The target is a BRCT domain of mouse BRCA1-associated RING domain protein 1: LLPKLFDGCYFFLGGNFKHHPRDDLLKLIAAAGGKVLSRKPKPDSDVTQTINTVAYHAKPESDQRFCTQYIVYEDLFNCHPERVRQGKVWMAPSTWLISCIMAFELLPLDS

The starting binder is a 113-residue nanobody: QVQLQESGGGLVQPGGSLRLSCAASGTGHELLYMGWYRQAPGKERELVASIILEYEITYAESVEGRFTISRDNVKNTLYLQMNSLKPEDTAMYYCRDLIRGSWGQGTQVTVSS

Numbering is sequential along each chain, without an antibody numbering scheme. All structures and outcomes here are computed, and none has been checked by experiment.

The nanobody sits mainly on helices. Its L32 and Y33 (CDR1), I52 and L53 (CDR2) and I99 (CDR3) cover a largely hydrophobic patch formed by target L28, A31, I98, I101 and M102. At the edge, binder E30 forms a salt bridge with target K27, while binder Y55 and E56 reach the loop bearing target H19 and H20. This design is the first running best.

## Mutant 1: L32I

Binder L32 rests against target K27 and L28. Should I expect L32I to leave binding intact, or change it?

Prediction: Change it, much for the worse. No reliable pose emerges. Isoleucine branches closer to the backbone, which may spoil the fit.

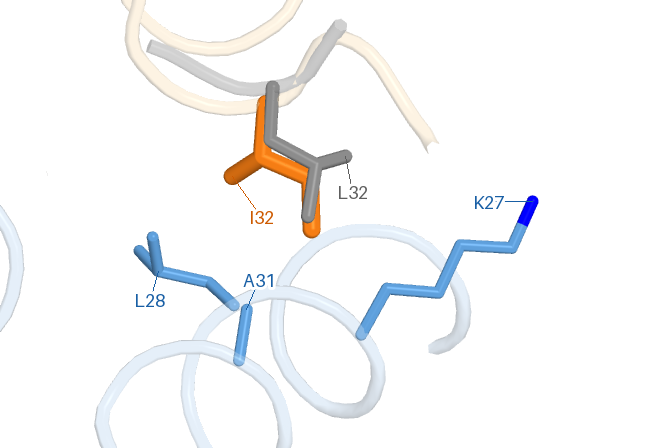
L32I beside target K27, L28 and A31, with the old side chain gray, the new one orange and target residues blue. In every panel, a dashed line is a polar contact in that particular model; some don't hold up in repeat predictions, and the text doesn't count them.

## Mutant 2: Y33Q

Binder Y33 lies on target I101 and M102 and hydrogen-bonds to the M102 backbone. Would Y33Q hurt the binder's grip?

Prediction: Yes, it should weaken binding, and the placement becomes uncertain. Glutamine can hydrogen-bond but probably cannot replace the ring's broad surface.

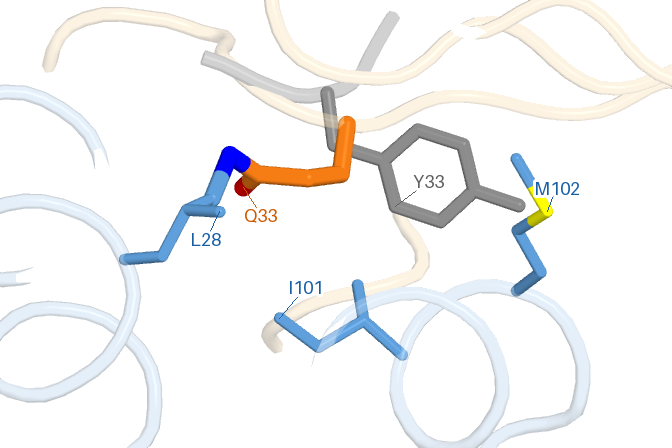
Y33Q with target L28, I101 and M102.

## Mutant 3: L32I and Y33F

Binder L32 meets target K27 and L28, and Y33 meets I101 and M102. Is the interaction likely to be reinforced by L32I with Y33F?

Prediction: No, likely severely undermined, with no dependable pose. L32I is damaging alone, so the cost of removing tyrosine's hydroxyl is unclear.

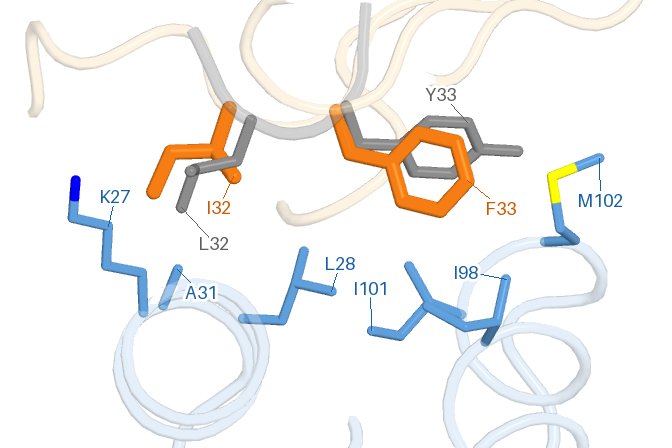
L32I and Y33F with target K27, L28, I101 and M102.

## Mutant 4: I52L and Y55G

Binder I52 touches target L28, I98, I101 and M102. Binder Y55 leans on H20 and hydrogen-bonds to D24 and the H19 backbone. Is this binder improved by I52L with Y55G?

Prediction: It appears not; modelled binding worsens greatly and the pose is unresolved. Glycine removes a ring and its hydroxyl, a plausible cost, but the replacements are made together.

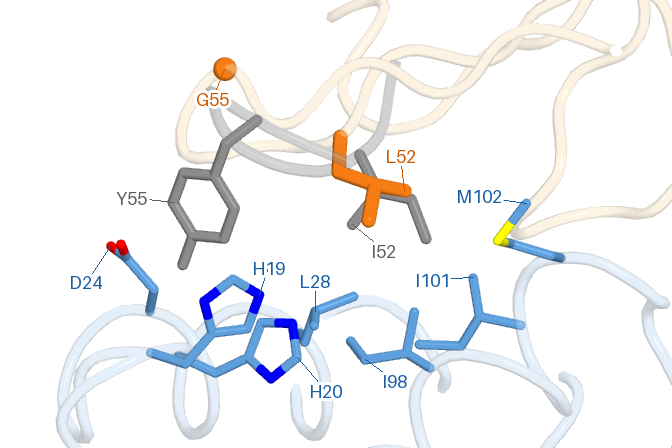
I52L and Y55G with target H19, H20, D24, L28, I98 and M102.

## Mutant 5: L32D

Binder L32 adjoins target L28 and the positively charged K27. Would one anticipate L32D to bind less well than the running best?

Prediction: Yes, weaker binding is anticipated, with an uncertain pose. Any attraction to the lysine apparently cannot repay the loss of leucine's packing.

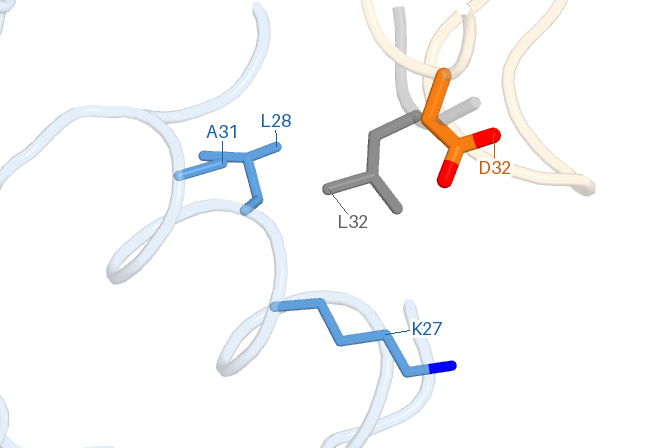
L32D with target K27, L28 and A31.

## Mutant 6: Y33L

The ring of binder Y33 covers target I101 and M102. Is the effect of Y33L on affinity enhancing, neutral or detrimental?

Prediction: Strongly detrimental, leaving no trustworthy pose. Hydrophobicity alone seems insufficient, since leucine lacks tyrosine's flat face and hydroxyl.

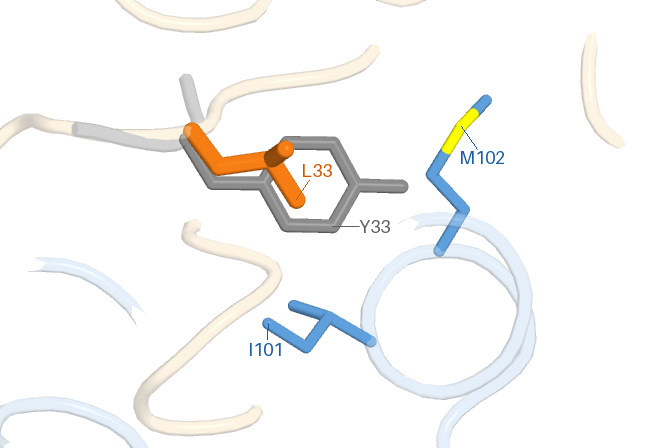
Y33L with target I101 and M102.

## Mutant 7: I52N

Binder I52 nestles among target L28, I98, I101 and M102. Should I expect I52N to preserve binding, or change it?

Prediction: Change it, greatly for the worse. No convincing pose is found. A polar amide would probably shed water here without finding hydrogen-bond partners.

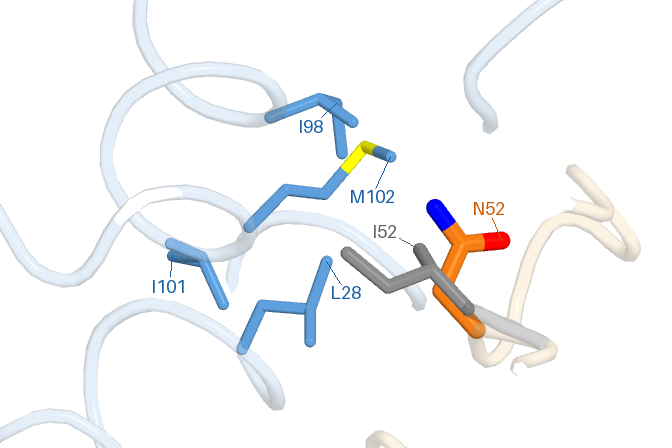
I52N laid onto the earlier design's pose, with target L28, I98, I101 and M102.

## Mutant 8: L32V and Y33W

Binder L32 and Y33 span the patch from target K27 and L28 to I101 and M102. Would L32V with Y33W hurt the grip?

Prediction: Yes, it should weaken binding sharply, and the pose is in doubt. Valine may fall short or tryptophan may crowd the site; this mutant cannot separate them.

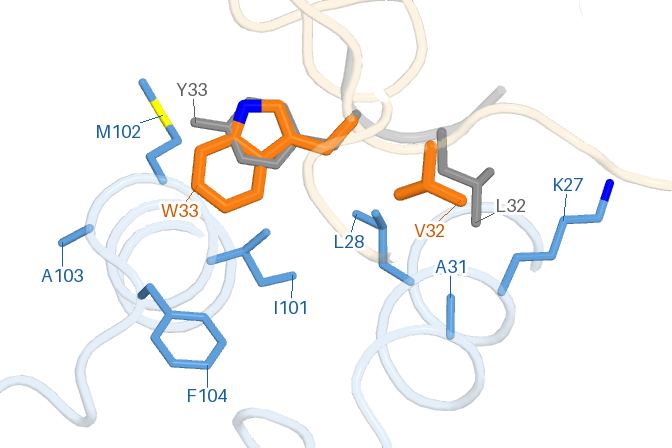
L32V and Y33W laid onto the earlier design's pose, with target K27, L28, I101 and M102.

## Mutant 9: L32F

Binder L32 presses on the helix carrying target K27 and L28. Is the interaction likely to be reinforced by L32F?

Prediction: No, likely heavily undermined, without a settled pose. A rigid ring may not fit where leucine does.

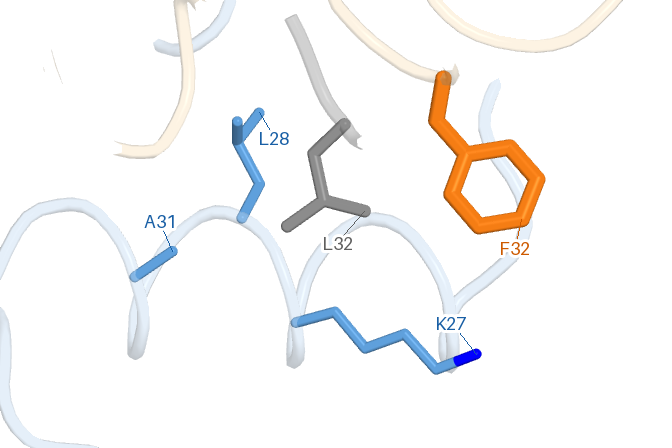
L32F with target K27, L28 and A31.

## Mutant 10: E56D

Binder E56 hydrogen-bonds to target H19 and H20. Is this binder improved by E56D?

Prediction: It appears not; computed binding worsens markedly, with no reliable pose. Aspartate keeps the charge but is one carbon shorter, perhaps too short to reach the histidines.

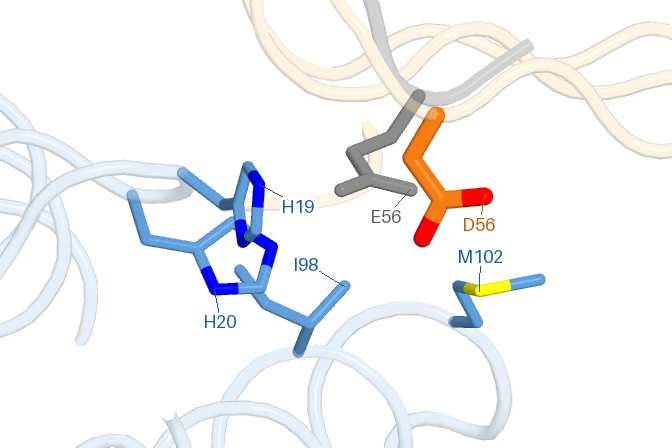
E56D with target H19, H20, I98 and M102.

## Mutant 11: L53V

Binder L53 sits against target D24 and L28. Would one anticipate L53V to bind less well than the running best?

Prediction: Yes, far weaker binding is anticipated, and the placement is unclear. The shorter valine may leave a gap against the helix.

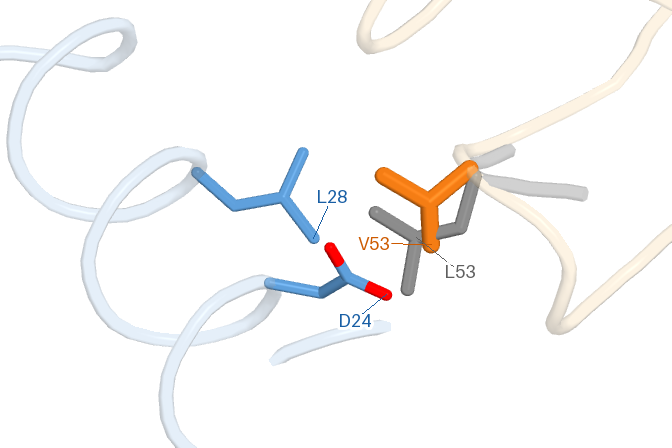
L53V with target D24 and L28.

## Mutant 12: L32V

Binder L32 contacts target K27 and L28. How would you classify L32V alone: enhancing, neutral or detrimental?

Prediction: Strongly detrimental, with no dependable pose. Isoleucine, phenylalanine and valine all fare worse than aspartate, suggesting that leucine's shape matters more than mere hydrophobicity.

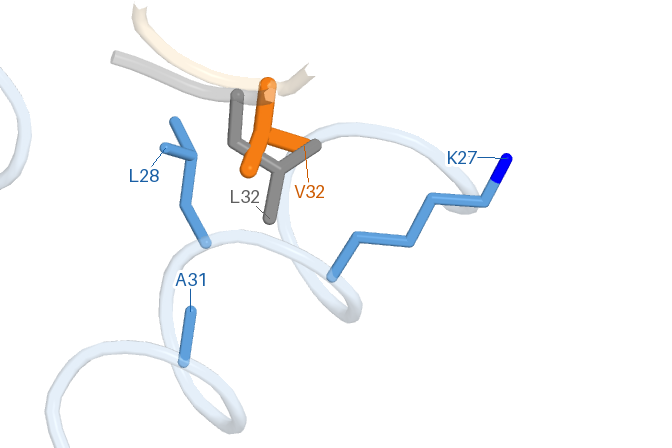
L32V with target K27, L28 and A31.

## Mutant 13: Y55D and E56P

Binder Y55 and E56 engage target H19 and H20, and Y55 also bonds to D24. Should I expect Y55D with E56P to leave binding intact?

Prediction: No, it should be much weaker, with the pose unresolved. Aspartate could repel target D24, while proline removes a carboxylate and constrains the loop. Either could be responsible.

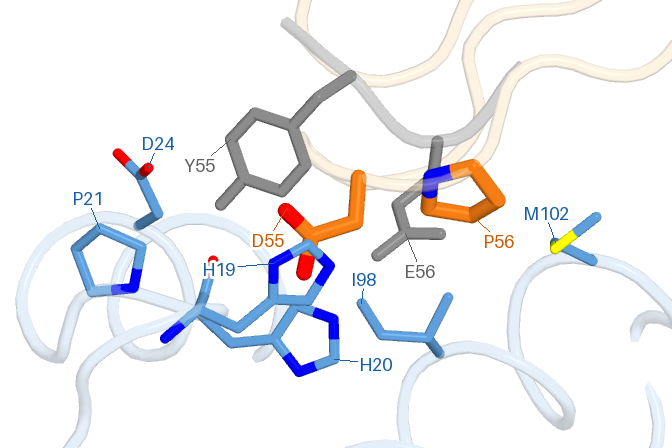
Y55D and E56P laid onto the earlier design's pose, with target H19, H20 and D24.

## Mutant 14: I52L

Binder I52 faces target L28, I98, I101 and M102. Would I52L alone hurt the grip?

Prediction: No, it should improve it. L52 rests on target I98 and M102, and binder E56 now touches M102 too. Leucine itself touches less of the patch, so any gain probably comes from a better fit. This also points to Y55G as the liability in mutant 4. I52L is carried forward in the new running best.

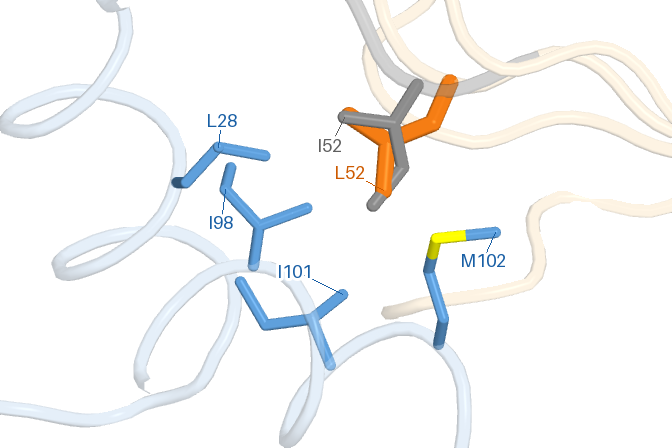
I52L with target L28, I98, I101 and M102.

## Mutant 15: Y55G and I57P

In the running best, binder Y55 leans on target H20, while neighboring I57 makes no lasting contact. Is the interaction likely to be reinforced by Y55G with I57P?

Prediction: No, likely badly undermined, with no convincing pose. Losing the ring may again be costly, though proline could also distort CDR2.

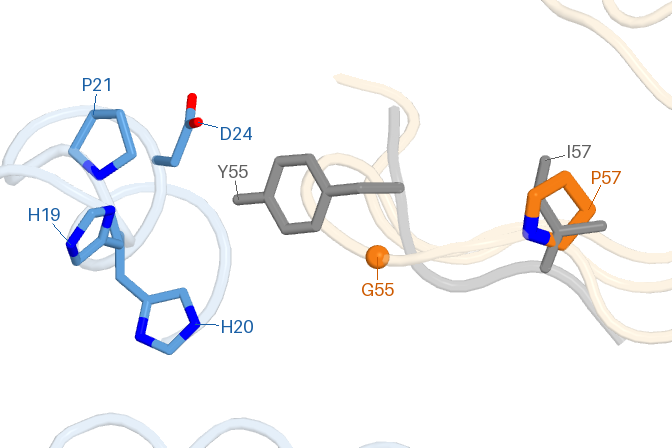
Y55G and I57P laid onto the earlier design's pose, with target H19, H20, P21 and D24.

## Mutant 16: L32S and R100Y

Binder L32 meets target K27 and L28, while R100 in CDR3 only grazes A31. Is this binder improved by L32S with R100Y?

Prediction: It appears not; modelled binding worsens greatly and the pose is uncertain. Losing leucine is a plausible cause, but R100Y is not isolated.

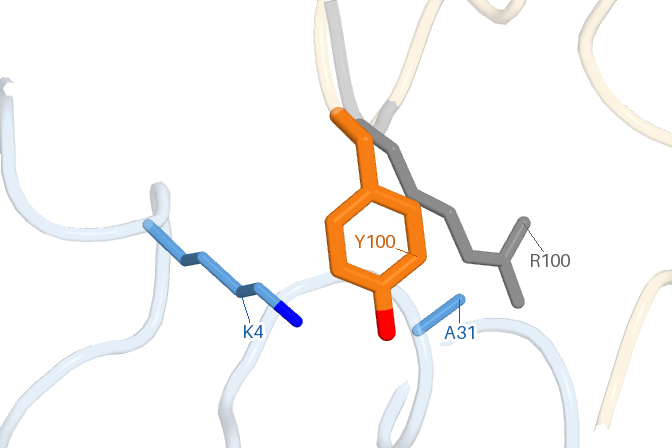
R100Y laid onto the earlier design's pose, with target K4 and A31.

## Mutant 17: E54S and L98F

Neither binder E54 (CDR2) nor L98 (CDR3) keeps contact with the target. Would one anticipate E54S with L98F to bind less well than the running best?

Prediction: No; one would anticipate far better binding. F98 reaches target I101 and M102, while S54 stays clear. The pose shifts, bringing binder Q1 onto target L1, Y33 onto I98 and L47 onto M102. Binder L32 leaves K27, and L52 and E56 leave M102.

The ring plausibly extends the hydrophobic interface, but removing a negative charge could also help, so neither earns sole credit. Both replacements join the running best.

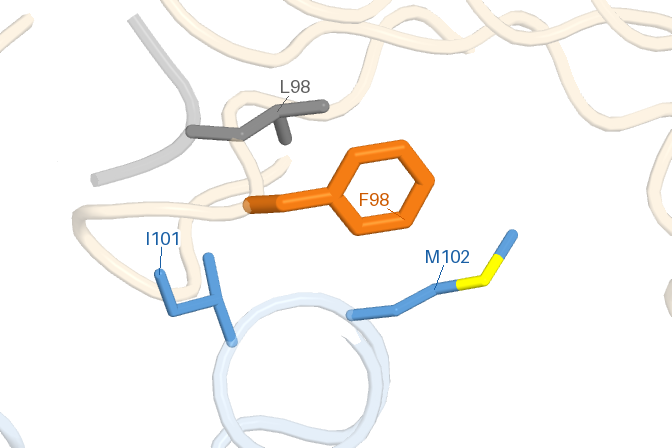
L98F with target I101 and M102.

## Mutant 18: Y33F and F98I

Binder Y33 now covers target I98, I101 and M102, and F98 shares the latter two. Is Y33F with F98I enhancing, neutral or detrimental?

Prediction: Strongly detrimental. Both positions keep their partners, but binder L47 loses target M102. The contacts explain little of so large a drop; the missing hydroxyl, the missing ring or both may matter.

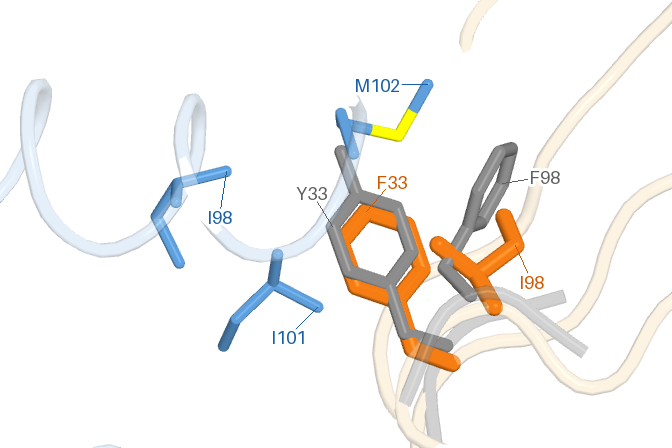
Y33F and F98I with target I98, I101 and M102.

## What the target wants

The overall best is mutant 17, carrying I52L, E54S and L98F. Its interface is modelled with confidence, and it is predicted to bind far better than the start.

Final sequence: QVQLQESGGGLVQPGGSLRLSCAASGTGHELLYMGWYRQAPGKERELVASILLSYEITYAESVEGRFTISRDNVKNTLYLQMNSLKPEDTAMYYCRDFIRGSWGQGTQVTVSS

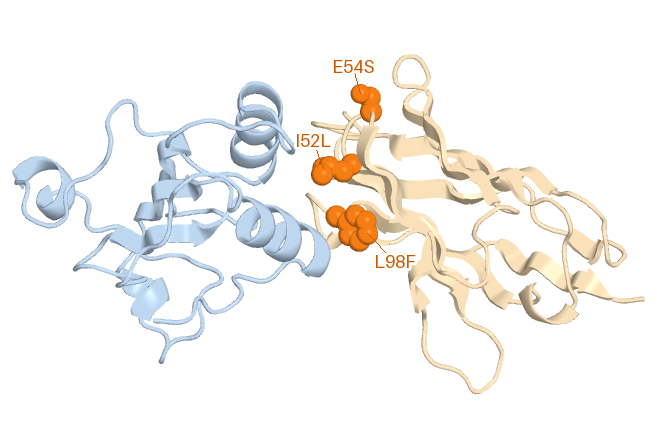
The final complex, with the target pale blue, the binder pale orange and side chains that differ from the start as orange spheres.

The predictions favor closely fitted hydrophobic cover. Binder Y33 and F98 lay aromatic rings on target I101 and M102, supported by framework L47 on M102 and CDR3 I99 on A31, A32 and I101. Leucine is preferred at binder positions 32 (against target L28), 52 (L28 and I98) and 53 (D24). At the polar edge, the models favor keeping binder Y55 and E56, long enough to hydrogen-bond to target D24 and H20 respectively. Serine at 54 is supported only together with F98.

The predictions argue against polar replacements at binder positions 32, 33 and 52, shorter side chains at 53 and 56, and the combinations that put glycine or proline at 55 to 57. They also warn against treating similar side chains as interchangeable: leucine outperforms isoleucine at both 32 and 52.